# A minibinder against a Leptospira thioesterase

The starting design is a 73-residue helical minibinder whose extended N-terminal segment lies along a strand of its target, a thioesterase from Leptospira.

Target sequence: MQNSKIESRLLQTQEYFTEVRWQEIDQNQHVNNIVFLGYFDEARFRAMTQSGVDMNRLLKELHISPVVTKIELEYKNELTYPEKIRIDSKIRFEGKIKGFHDQYAYRLSDGKLVAVCIAHWFLMDIQKRKPIALSQIGIDPVNPELSSLN

Starting binder sequence: GRKVKVYRAELLPFAREWLEAFENGELDSETAEYAIELLEEVVDDEDFDEDDPDDRFFKYVFEEMKAYREANN

The binder's Lys5 and Tyr7 form backbone hydrogen bonds with the target's Leu73 and Ile71. From its first two helices, Phe14, Trp18, Tyr34 and Leu38 cover a hydrophobic patch that includes the target's Val67, Ile97, Phe122, Met124 and Pro131. Around the rim, acidic binder residues pair with the target's Lys70, Arg129 and Lys130.

All structures and outcomes here are computed, and none has been confirmed by experiment. Each design is compared with the parent, meaning the best design up to that point.

## L27M

What happens when the binder's loop residue Leu27 becomes methionine?

The edit is predicted to be tolerated, with essentially no change. Neither side chain keeps a steady contact with the target, which probably explains the indifference. The parent stays.

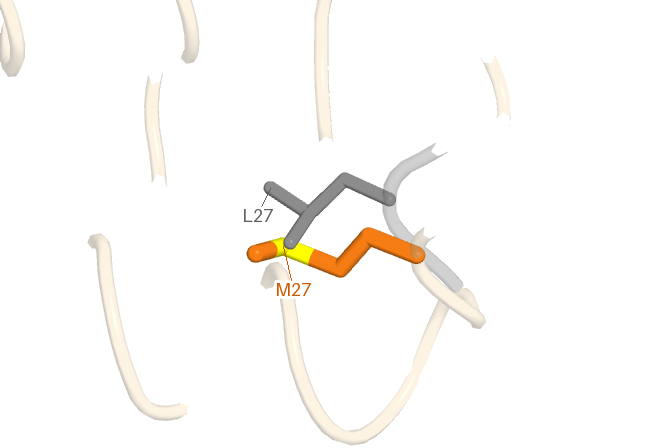
L27M, with no target residue near enough to draw; in the close-ups, old side chains are gray, new ones orange and target residues blue. Only one of the repeated predictions is pictured each time, with dashes for its possible hydrogen bonds; some don't hold up in repeat predictions, and the text doesn't count them.

## L11E + E17D + D47G

How does the binder fare with two edits in its first helix and a glycine in a loop?

Computed binding goes down. Leu11 grazes the target's Val68, Thr69 and Phe122, whereas Glu11 holds no steady contact. Asp17 preserves the salt bridge to the target's Arg129, but Gly47 gives up the one to Lys70. Both the lost charge pair and an acid near a hydrophobic patch could contribute. The parent is kept.

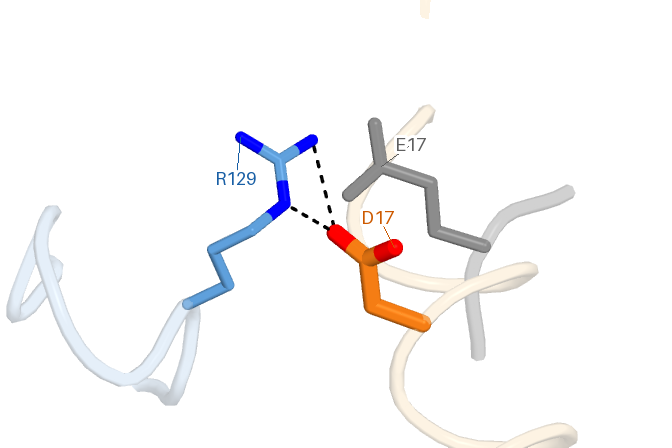
E17D beside the target's Arg129.

## V4I

What does an extra methylene do at position 4 of the binder's N-terminal segment?

Computed binding stays about level. Val4 rests against the target's Glu72 and Glu74, and Ile4 against Glu74 alone. Both are β-branched and suit an extended backbone, so they may serve equally well. The edit is not carried forward.

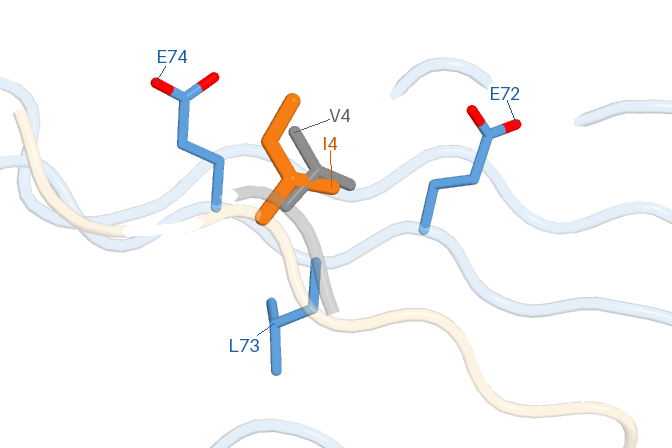
V4I with the target's Glu72, Leu73 and Glu74.

## F14A

What follows from trimming Phe14, in the binder's first helix, to alanine?

This design comes out ahead in the prediction. Phe14 lies against the target's Val67, Met124 and Arg129, while Ala14 only brushes Phe122 and Met124. Reduced contact does not itself explain a gain, but a small, helix-favoring residue may let the helix settle more comfortably. This design becomes the parent.

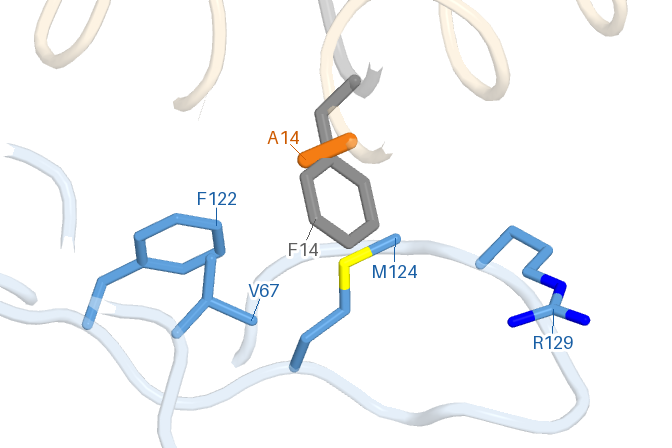
F14A among the target's Val67, Phe122, Met124 and Arg129.

## Y7K + E37D + L38I

What comes of a lysine in the binder's N-terminal segment together with two conservative edits in its second helix?

The modelled interface improves. Lys7 drops Tyr7's contacts with the target's Asn33, Leu37, Ile71 and Leu73. The segment rearranges its pairing, with the binder's Val4 replacing Lys5 as backbone partner of the target's Leu73.

The binder's Asp37 forms a salt bridge with the target's Lys98, where Glu37 only made packing contact. Ile38 covers the target's Ile97, Phe122 and Pro131, as Leu38 did. The new pairing and the salt bridge are plausible contributors, though no edit is isolated. All three pass into the new parent.

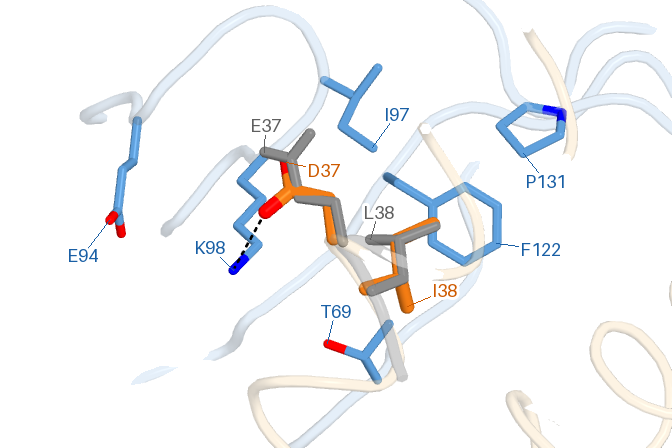
L38I and E37D near the target's Ile97, Lys98, Phe122 and Pro131.

## G1H + V4N + A14F

How does the binder respond to two N-terminal edits and the return of Phe14?

The result is a large predicted loss. His1 lacks Gly1's faint contact with the target's Glu74, Tyr75 and Lys76. Asn4 keeps the backbone bond to the target's Leu73 but leaves Tyr75. Phe14 reaches the target's Arg129 as well as Met124, yet its earlier removal helped, so its bulk may be part of the cost. The parent stands.

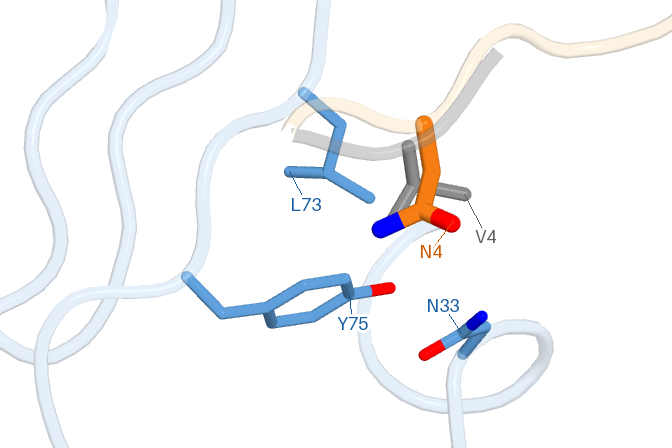
V4N with the target's Asn33, Leu73 and Tyr75.

## V4N

What does Asn4 do on its own?

The modelled interface deteriorates and the binder shifts position. Val4's backbone bond to the target's Leu73 and its packing on Tyr75 give way to faint contact with Asn33 and Leu73. The binder's Arg2 also loses its backbone bond to the target's Tyr75. Asparagine is polar and less suited to a strand than valine or isoleucine, which may loosen the segment. The loss is smaller than with the previous combination, and Val4 stays.

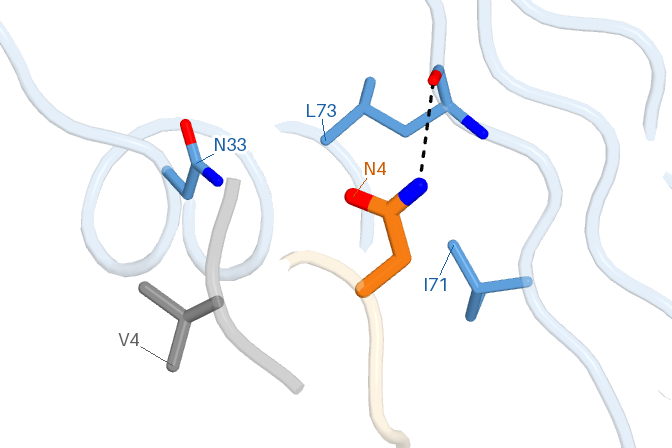
V4N near the target's Asn33, Ile71 and Leu73, with the old binder laid onto the new pose.

## F57E

What if Phe57, in the binder's third helix, becomes glutamate?

The edit is predicted to be damaging. Neither residue steadily touches the target, yet the binder's Arg2 and Val4 lose their backbone bonds to the target's Tyr75 and Leu73. Direct contacts offer no explanation; the charge may disturb the binder's own packing. The parent is unchanged.

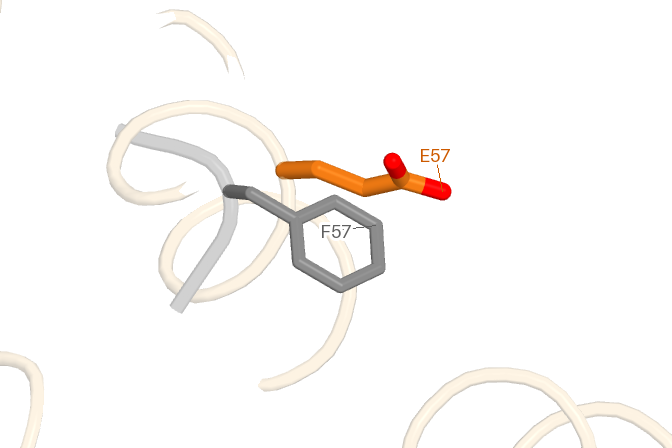
F57E, with no target residue close enough to show.

## A14D

How does aspartate serve at the binder's position 14?

Computed binding goes down sharply. Ala14 sits against the target's Met124, but with Asp14 the binder finds no reliable placement. Burying a charge against a hydrophobic surface is costly, and aspartate also favors helices less. With the Phe14 result, this suggests a site for something small and nonpolar. Ala14 is retained.

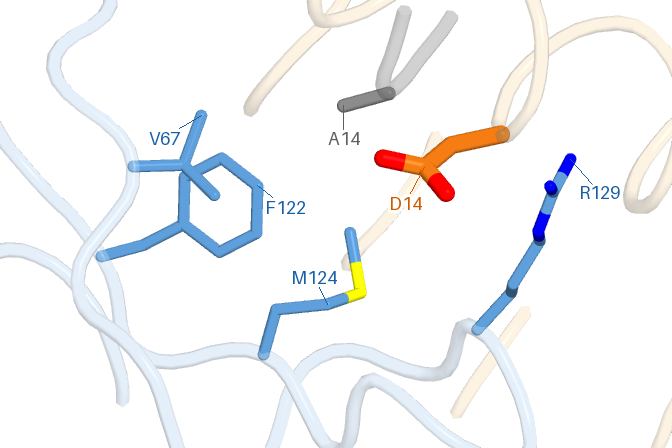
A14D with the target's Val67, Phe122, Met124 and Arg129.

## D28L + E30Q + Y34E

What happens when the binder's second helix and the loop before it trade two acids and a tyrosine for leucine, glutamine and glutamate?

The design comes out far behind in the prediction, and its position on the target is uncertain. In the parent, Asp28 lightly touches the target's Lys130, Glu30 forms a salt bridge with it, and Tyr34 covers Ile97 and Pro131. The edits remove the acids near that lysine and put a charge in place of the ring. Either could matter, and none of the edits is kept.

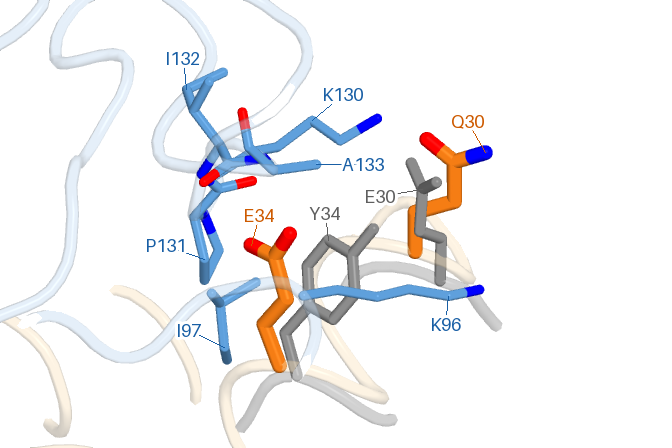
Y34E and E30Q near the target's Lys96, Ile97, Lys130 and Pro131, with the variant laid onto the parent's pose.

## D45E

What is the effect of lengthening the binder's loop residue Asp45 to glutamate?

It brings a predicted loss. Asp45 forms a salt bridge with the target's Lys70, whereas Glu45 finds no lasting partner. The binder's N-terminal backbone bonds to the target's Leu73 and Tyr75 also disappear. The charge is the same, so reach and geometry probably matter here. The parent keeps Asp45.

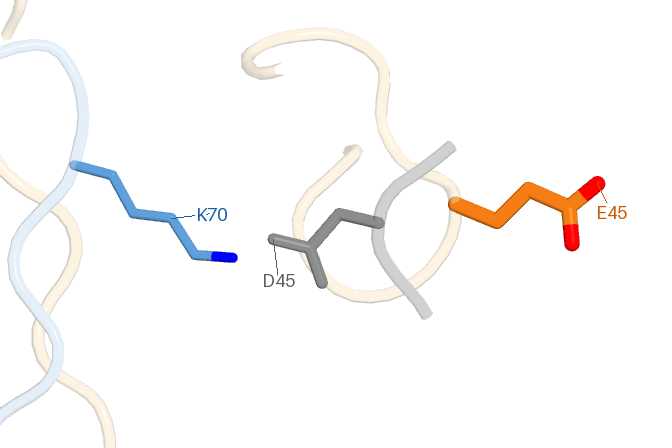
D45E beside the target's Lys70.

## G1R + E10I + E17F

How does the binder do with arginine at its tip and two hydrophobic residues in its first helix?

The modelled interface deteriorates badly. Arg1, like Gly1, only skims the target. Ile10 touches the target's Met124 but cannot make Glu10's side-chain hydrogen bond to the backbone of Val68. Phe17 still meets the target's Arg129, without a complementary charge, and the binder's N-terminal backbone bonds to Leu73 and Tyr75 are lost. These polar anchors may be worth more than the added hydrophobic surface. The parent remains.

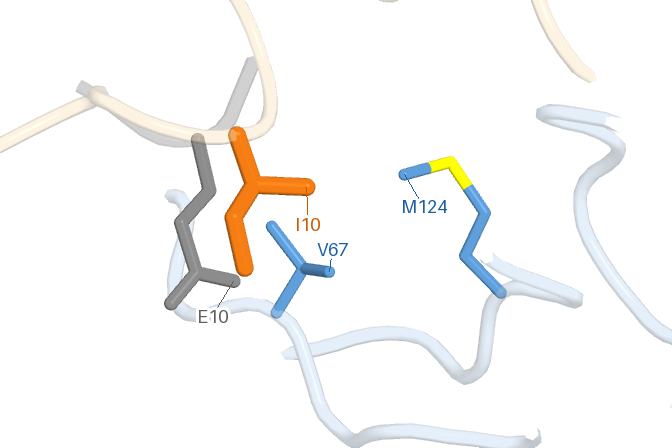
E10I near the target's Val67 and Met124, with the old binder superimposed on the new pose.

## E10D + E17S + I38L

What results from shortening two glutamates in the binder's first helix and restoring Leu38?

This design comes out behind in the prediction. Asp10 touches the target's Val67 but misses the hydrogen bond to Val68, perhaps for lack of reach. Ser17 keeps contact with the target's Arg129 and loses Met124. Leu38 meets the same partners as Ile38. The missing bond is a plausible cause, though untested alone, and the edits are dropped.

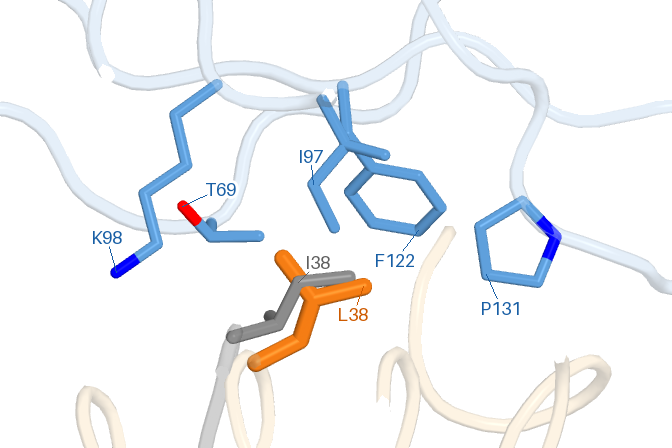
I38L with the target's Ile97, Phe122 and Pro131.

## E41S

What happens when Glu41, in the binder's second helix, becomes serine?

Computed binding goes up. Glu41 lies against the target's His120 and hydrogen-bonds to it, while Ser41 bonds to Lys98 instead. Elsewhere, the binder's Val4 gains packing on the target's Leu73, and its Glu10 no longer sits close to the target's like-charged Asp41. A small, neutral polar residue may fit this edge with less strain. This design is the new parent.

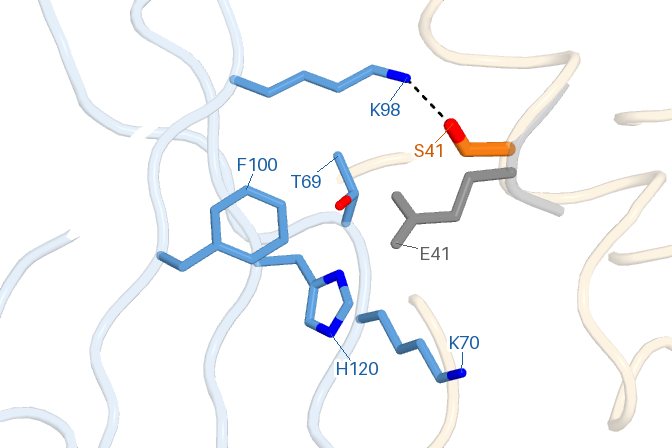
E41S among the target's Thr69, Lys70, Lys98, Phe100 and His120.

## A21Q

What does glutamine do in place of Ala21 in the binder's first helix?

The prediction is essentially unchanged. Ala21 has no steady partner, whereas Gln21 hydrogen-bonds to the backbone of the target's Arg129, and the binder's Glu20 gains a salt bridge to that arginine. Such bonds at the rim may do little more than replace bonds to water. The parent is kept.

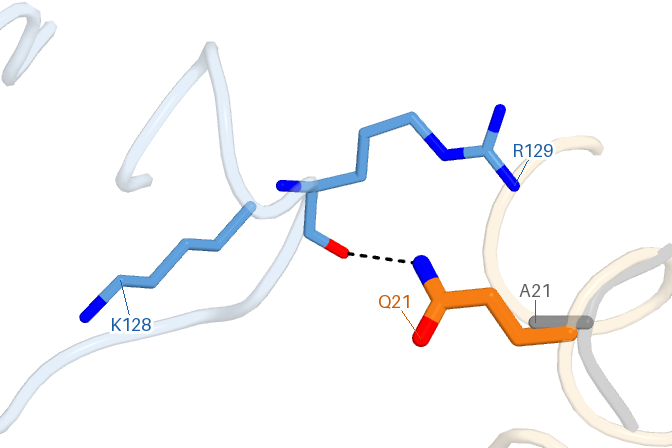
A21Q next to the target's Lys128 and Arg129.

## R2N + E17A + I38V

How does the binder fare with smaller side chains at positions 2, 17 and 38?

The combination is predicted to be severely damaging. Asn2 keeps the backbone bond to the target's Tyr75, and Ala17 still touches Arg129, though without a charge. Val38 retains the target's Phe122 but loses Ile97 and Pro131, which both isoleucine and leucine reach. An underfilled patch may contribute, although the edits cannot be separated. The parent stays.

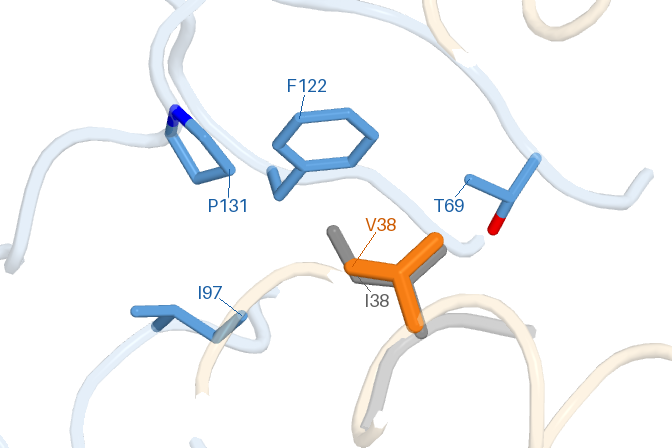
I38V with the target's Thr69, Ile97, Phe122 and Pro131.

## The resulting design

The best design carries Y7K + F14A + E37D + L38I + E41S. It comes out far ahead of the start in the prediction, with a confidently modelled interface.

Final binder sequence: GRKVKVKRAELLPAAREWLEAFENGELDSETAEYAIDILESVVDDEDFDEDDPDDRFFKYVFEEMKAYREANN

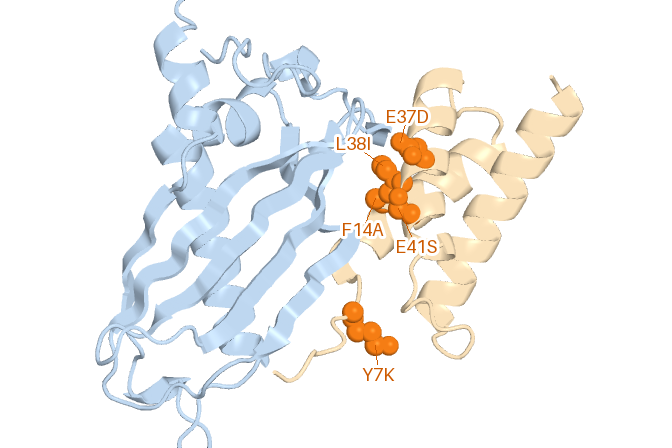
The final complex, with the target pale blue, the binder pale orange and side chains that differ from the start as orange spheres.

## What this target wants from a binder

The predictions favor an extended segment that pairs with the target's Leu73 and Tyr75 through the backbone of binder positions 4 and 2, with a β-branched hydrophobic residue at 4. They also favor hydrophobic cover of the target's Ile97, Phe122 and Pro131, supplied by Trp18, Tyr34 and Ile38, although none of these is tested alone. Binder position 14, facing the target's Met124, does best small and nonpolar.

Around the rim, the favored design directs Glu10 to the backbone of the target's Val68, Glu17 toward Arg129, Asp28 and Glu30 to Lys130, Asp37 and Ser41 to Lys98, and the short Asp45 to Lys70.

The predictions disfavor bulk or an acid at binder position 14, asparagine at 4, a longer acid at 45, and an acid at 57, even though that position lies off the interface. Combinations that shrink residue 38, replace Tyr34 or remove Glu10 also fare poorly in the models, while extra polar contacts around position 21 bring no computed benefit.